The target is the flagellar protein FliS from Actinomycetes.

Target sequence: MASDDARARYLSDRVLTASPAQRVVMLYDRLGLDITRARAAHEADDATLAATHVSHAVQIVAELRSSLNITTWKGAQDLASLYSYLLVKLLDAGRPEGAELLPHLATIVLDLRTAWGQAADDLSDERTHAAGGHLAGRVA

Starting nanobody, numbered sequentially along the chain: QVQLQESGGGLVQAGGSLRLSCAASGSTIRHLIVGWYRQAPGKQREFVAISLLRSSYDAGSVKGRFTISRDNAKNTVYLQMNSLEPEDTAVYYCNVLRGFREYWGQGTQVTVSA

Computed backbone of the complex, before any changes:
Amino acid sequence: MASDDARARYLSDRVLTASPAQRVVMLYDRLGLDITRARAAHEADDATLAATHVSHAVQIVAELRSSLNITTWKGAQDLASLYSYLLVKLLDAGRPEGAELLPHLATIVLDLRTAWGQAADDLSDERTHAAGGHLAGRVA
Amino acid sequence: QVQLQESGGGLVQAGGSLRLSCAASGSTIRHLIVGWYRQAPGKQREFVAISLLRSSYDAGSVKGRFTISRDNAKNTVYLQMNSLEPEDTAVYYCNVLRGFREYWGQGTQVTVSA
Repeated sequence: MASDDARARYLSDRVLTASPAQRVVMLYDRLGLDITRARAAHEADDATLAATHVSHAVQIVAELRSSLNITTWKGAQDLASLYSYLLVKLLDAGRPEGAELLPHLATIVLDLRTAWGQAADDLSDERTHAAGGHLAGRVA
Repeated sequence: QVQLQESGGGLVQAGGSLRLSCAASGSTIRHLIVGWYRQAPGKQREFVAISLLRSSYDAGSVKGRFTISRDNAKNTVYLQMNSLEPEDTAVYYCNVLRGFREYWGQGTQVTVSA
């Protein structure tokens, strides 16, 4: 009971105070989960379910890429290149013959999550990074 | 905060090889996204290759002739360029993405003569 109340307050505070970088990390975590579920579906020979999880993963990458378009800045080229690559490869990975792509894509997502996790922690703890430094809020 | 210094450019004949270096200071790059880009005269800057912690990939335009690598102990990223063509002539830039901040080097000129 007490741990549930403290956990609920902790989670609510994280959502309400999530930095732009933390929101990106949350999207990477969802993307990673979709890839894990797509791999499991392929191993169970359930092509329809695998395609469903890959379709959700594509929507997450599209949302991430759309955030770059809103905040267009010349420093976003690495992310634009990465998201384009992920979109192309995920479309192939929804089919049984493309299932072997999923481990490679999972590694890329984990590497992205690692890079952004450090940035999110820094911004959450810092006063030197003003609000408005996130991808969505940096329209030039 | 992160400072980048490219080196290793120069003049090379077609078919030759160069290795570019990007030395970083002010922060470790181990877990960061590092990229190489190039800009030829009169053209937009274009993607060449990206390295992450355990993965990397390159642009289709370089046809697998370029390999990005890193030495985390030296906090340095490399671009090995093989089978160079005159069309590879450009200023080559490295960058590092740390959260929403990208850090760029000043660039190093690569000139490939016929």

All structures and changes in binding described here are computational predictions, and none has been checked by experiment.

## Trial 1: positions 98 and 102

Two CDR3 substitutions, R to K at position 98 and E to Q at position 102, rank far below the starting design, which remains the parent. In the parent, R98 forms a salt bridge with target D122, while E102 lies against target W73 and G75, close to the like-charged D78. Keeping one charge and removing a possible repulsion looks harmless, yet the variant cannot be placed reliably on the target. Either substitution could be responsible.

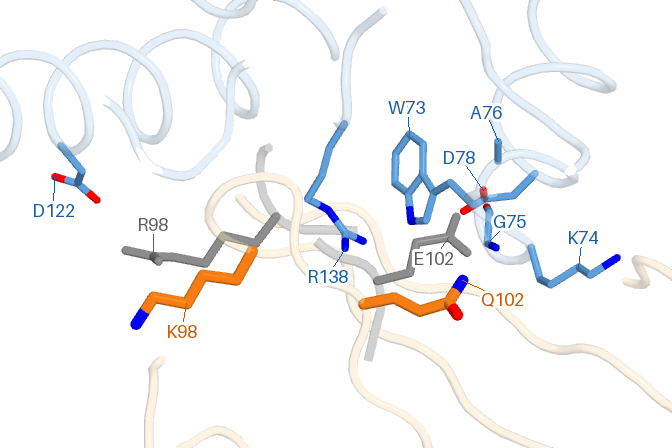
R98K and E102Q near target W73, G75, D78 and D122, with old side chains gray, new ones orange and target residues blue. Dashes in these pictures mark polar contacts in a single prediction; the text counts only contacts that most of the models share.

## Trial 2: position 50

Changing I to N at position 50 ranks much lower and is discarded. I50, in CDR2, rests against target D78, whereas the asparagine variant has no dependable binding geometry. The residues are similar in size, so the likely problem is a polar amide where the interface favors hydrocarbon.

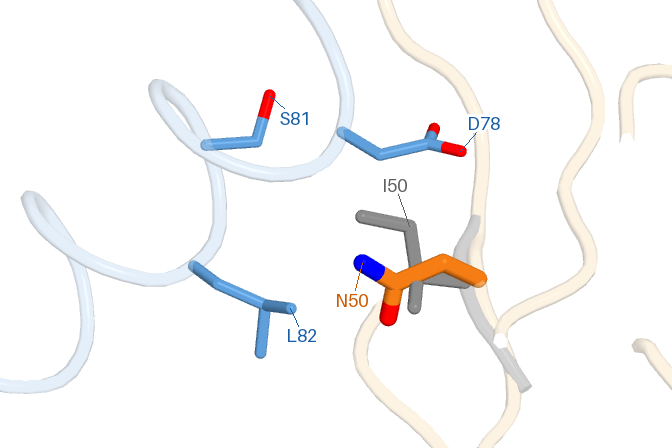
I50N near target D78, S81 and L82, with the variant laid onto the parent's pose.

## Trial 3: position 53

With L to E at position 53, the design falls far below the parent, which stands. L53 in CDR2 only grazes target D111, yet the variant's placement becomes uncertain. A carboxylate beside D111 plausibly repels it, so even a marginal contact position may restrict charge.

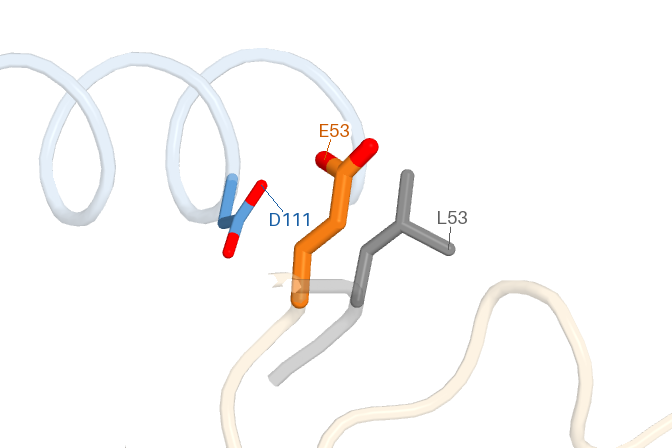
L53E beside target D111, with the variant superimposed on the parent's pose.

## Trial 4: positions 31 and 101

The combination of H to Y at position 31 and R to D at position 101 ranks higher and becomes the parent. H31 in CDR1 touches target T114; the larger tyrosine keeps this contact and also reaches Q118. Neither residue at 101 contacts the target consistently. Wider coverage of the target helix could explain the gain, although the charge reversal may contribute.

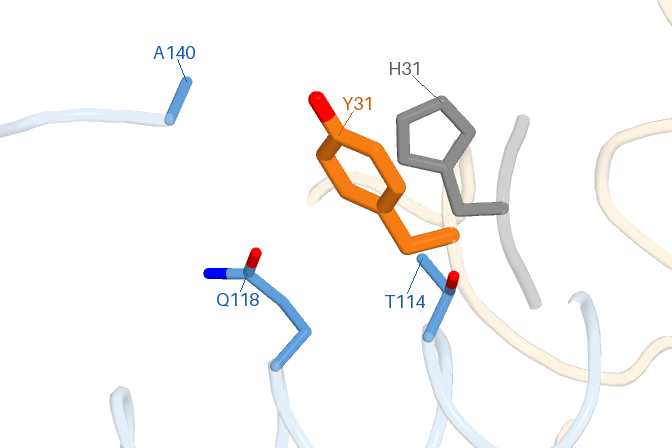
H31Y beside target T114 and Q118.

## Trial 5: positions 57 and 97

Substituting Y to I at position 57 and L to N at position 97 gives a higher-ranking design, and both are carried forward. In CDR2, I57 retains the tyrosine's contacts with target L82 and Y85 but gives up its hydrogen bonds to the backbone of S81 and L82. In CDR3, L97 touches target L79, whereas N97 meets D78. Elsewhere, binder I33 loses target L112, R54 loses L110, and R98 loses its salt bridge to D122. These contacts do not readily explain the gain.

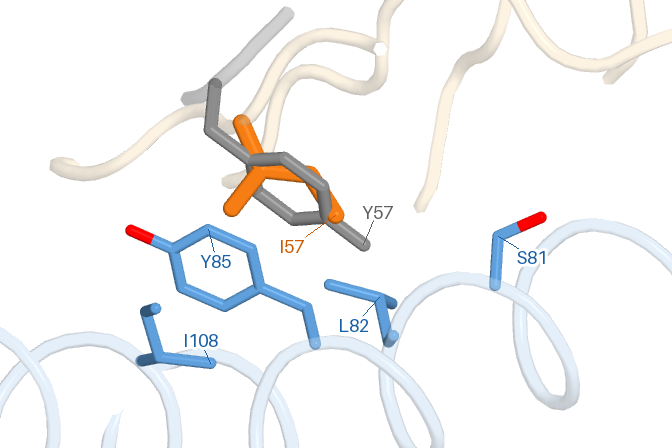
Y57I among target S81, L82, Y85 and I108.

## Trial 6: positions 50 and 100

A variant with I to K at position 50 and F to V at position 100 ranks far lower and is dropped. The parent's I50 covers target D78 and L82, and F100 in CDR3 nestles among P20, A21, W73 and W116. No trustworthy complex emerges for the variant. Lysine puts a charge beside a leucine, and valine is probably too small to replace the aromatic ring; either could be costly.

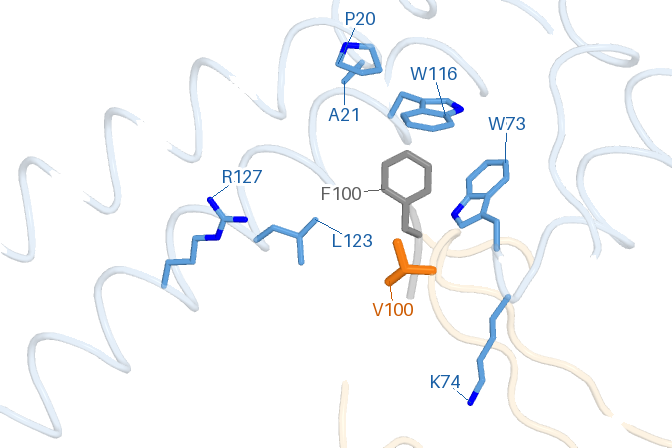
F100V among target P20, A21, W73 and W116.

## Trial 7: positions 54 and 55

Replacing R to G at position 54 and S to P at position 55 ranks well below the parent, so neither is kept. Both original CDR2 residues hydrogen-bond to target D111 through their backbones; R54 adds a salt bridge, and S55 a side-chain hydrogen bond. The variant's pose is unresolved. Glycine removes the positive charge and proline has no backbone NH, which together would be expected to weaken the hold on D111.

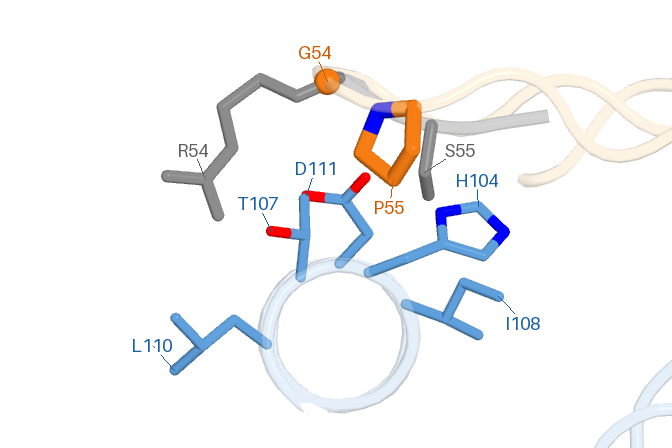
R54G and S55P near target T107, I108 and D111, with the variant laid onto the parent's pose.

## Trial 8: positions 55 and 98

The parent also stands against S to D at position 55 with R to V at position 98, which ranks much lower. S55 sits against target I108 and bonds to D111, while R98 now touches A119 and pairs with E126. The variant finds no convincing orientation. Aspartate may repel D111, and valine cannot form a salt bridge, but their effects are not separated.

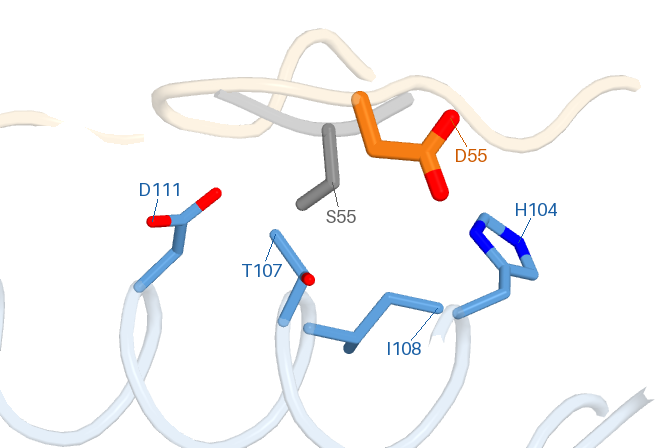
S55D near target I108 and D111, with the variant overlaid on the parent's pose.

## Trial 9: position 52

On its own, L to T at position 52 drops the design far down the ranking and is rejected. L52 in CDR2 spans target L82, D111 and L112, bridging two helical segments. With threonine, the complex cannot be modelled with confidence. The shorter, more polar side chain probably fills this largely hydrophobic space poorly.

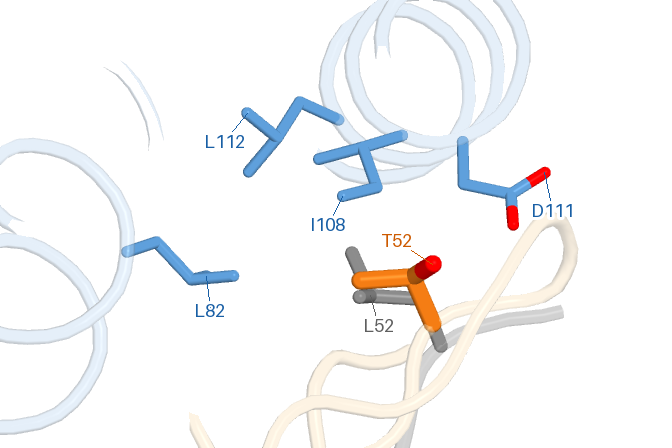
L52T among target L82, I108, D111 and L112, with the variant placed on the parent's pose.

## Trial 10: positions 33 and 55

Pairing I to L at position 33 with S to G at position 55 ranks far lower, leaving the parent unchanged. I33 in CDR1 fits against target D78, L82 and A115, and S55 contacts I108 and D111. The variant lacks a well-defined pose. Leucine's different branching may fit badly, or glycine may loosen CDR2 while giving up the side-chain contact with I108.

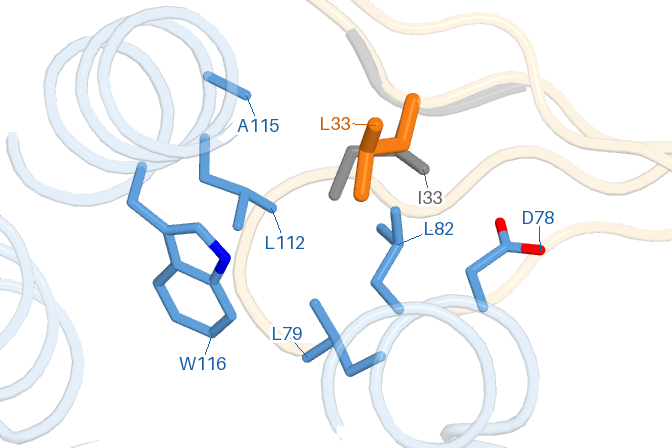
I33L near target D78, L82 and A115, with the variant laid onto the parent's pose.

## Trial 11: positions 55 and 58

Together, S to A at position 55 and D to Y at position 58 rank higher, giving a new parent. A55 keeps the contact with target I108 and the backbone hydrogen bond to D111, so the lost serine hydroxyl appears dispensable. D58 has no consistent target contact, and Y58 merely brushes Y85. Binder L52 trades target L112 for I108, L53 settles against D111, and framework Y37 gains a hydrogen bond to S81. A methyl group may suit I108 better, but the credit belongs to the pair.

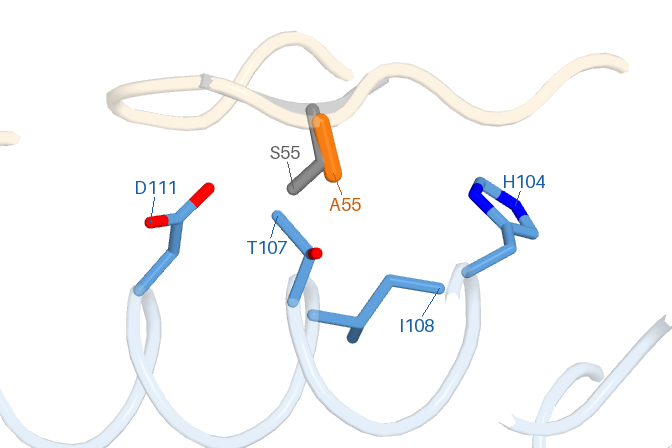
S55A beside target I108 and D111.

## Trial 12: position 97

The single substitution N to R at position 97 ranks above the parent and takes its place. Where asparagine only touches target D78, arginine forms a salt bridge with it, lies along W73 and L79, and hydrogen-bonds to the backbone of G75. Its long stem and charged tip appear to suit a site with both hydrophobic and acidic neighbors. Framework R45 also gains hydrogen bonds to target Q77, while Y37 loses those to the backbone of Q77 and D78. Binder I33 shifts from D78 to L112.

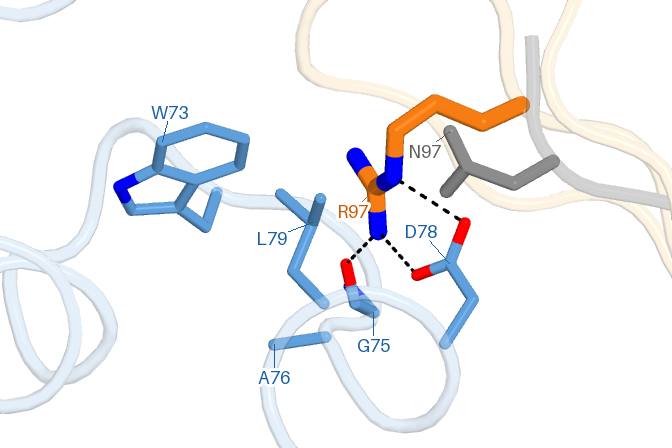
N97R among target W73, G75, D78 and L79.

## Trial 13: position 57

Introducing I to H at position 57 ranks far lower, and isoleucine stays. I57 contacts a hydrophobic patch of target L82, Y85 and I108, whereas the histidine variant has no reliable placement. Because tyrosine occupied this position earlier, the imidazole's polarity is a likelier cause than its bulk.

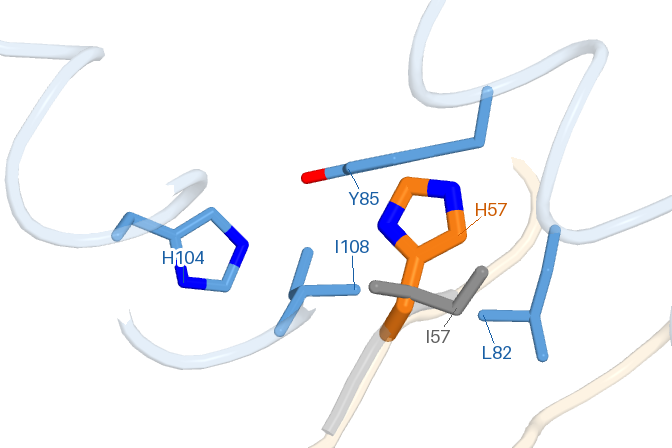
I57H near target L82, Y85 and I108, with the variant overlaid on the parent's pose.

## Trial 14: positions 56 and 98

A large fall in rank follows S to I at position 56 with R to N at position 98, and both are discarded. S56 in CDR2 only skims target H104, while R98 forms a salt bridge with E126. How the variant would sit is unclear. Losing the charge pair may matter, but so may placing a branched side chain at 56.

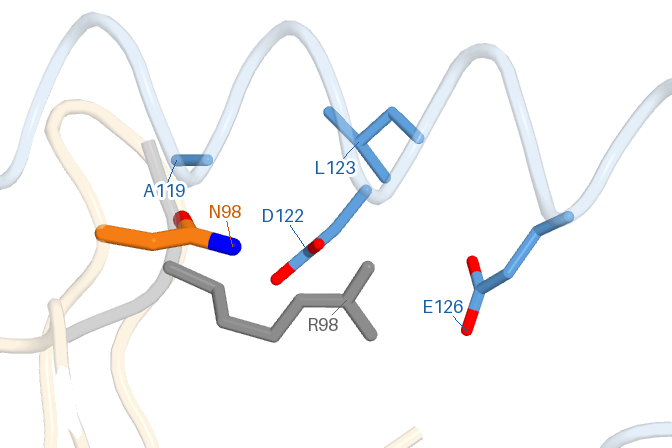
R98N near target D122 and E126, with the variant laid onto the parent's pose.

## Trial 15: positions 53 and 55

The design carrying L to H at position 53 and A to L at position 55 ranks much lower and is set aside. H53 still touches target D111. L55 keeps I108 and reaches Y85, but loses alanine's backbone hydrogen bond to D111. The whole binder shifts: L52 gains target L82, while Y37 loses its contact with D78 and R45 its hydrogen bonds to Q77. Leucine may be too bulky at 55, though H53 could share the blame.

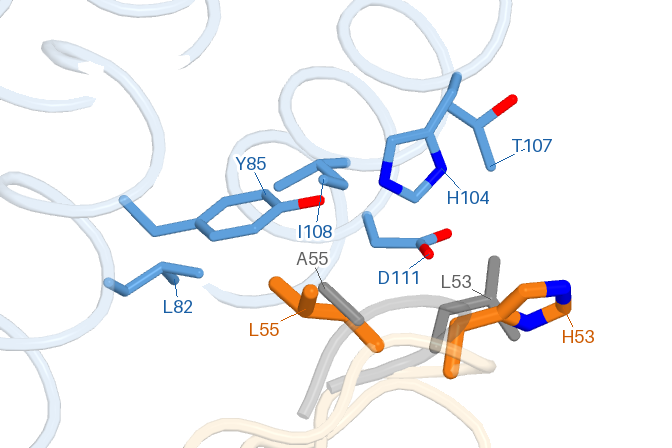
L53H and A55L near target Y85, I108 and D111, with the parent laid onto the new pose.

## Trial 16: positions 57 and 102

Combining I to H at position 57 with E to D at position 102 ranks far below the parent, which is retained. I57 covers target L82, Y85 and I108. E102 pairs backbone to backbone with K74 and hydrogen-bonds to the backbone of A76, Q77 and D78. The variant yields no credible pose. Aspartate may be too short for this network, but H57 alone already causes a large fall, so little can be inferred about D102.

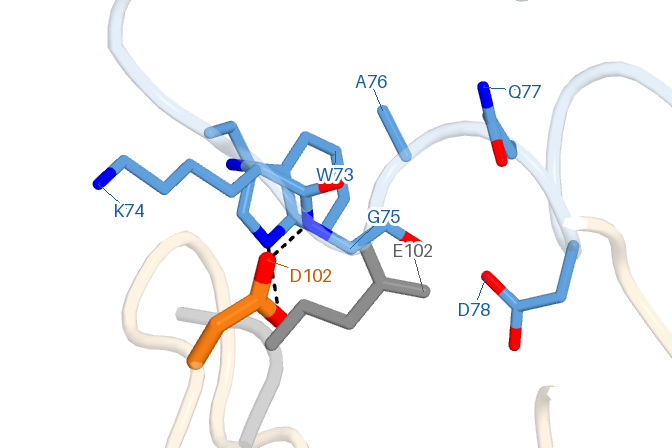
E102D beside target K74, G75, A76, Q77 and D78.

## What the target favors

The best design is the one from trial 12, which ranks far above the start and has a confidently predicted interface. It carries Y31, A55, I57, Y58, R97 and D101.

Final sequence: QVQLQESGGGLVQAGGSLRLSCAASGSTIRYLIVGWYRQAPGKQREFVAISLLRASIYAGSVKGRFTISRDNAKNTVYLQMNSLEPEDTAVYYCNVRRGFDEYWGQGTQVTVSA

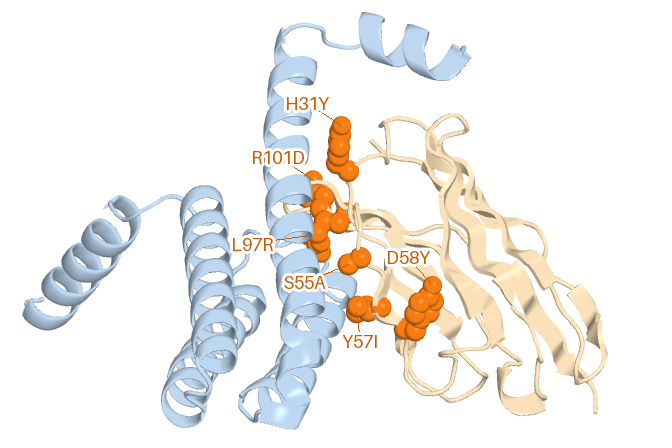
The final complex, with the target pale blue, the binder pale orange and side chains that differ from the start as orange spheres.

The predictions favor hydrophobic side chains over target L82, Y85, I108 and L112, supplied by binder I33, I50, L52 and I57. Single polar replacements at 50, 52 and 57 each rank far lower. At the margins of this patch, F47 meets target S81 and Y31 covers T114 and Q118.

Around target D111, the preferred arrangement is a positive R54, an uncharged residue at 53 and a small residue at 55 that preserves the backbone hydrogen bond. Acidic side chains here, and proline, glycine or leucine at 55, appear only in much lower-ranking designs, although every substitution at 55 had a partner.

Near target D78 and the preceding loop, the clearest isolated gain comes from a long, positive side chain, R97. Framework Y37, R45 and W104 meet target Q77, the aromatic F100 sits among W73 and W116, E102 bonds to the target backbone, and R98 pairs with E126. Positions 98, 100 and 102 were altered only in pairs, but on these predictions the safer course is to keep them and avoid shortening their side chains.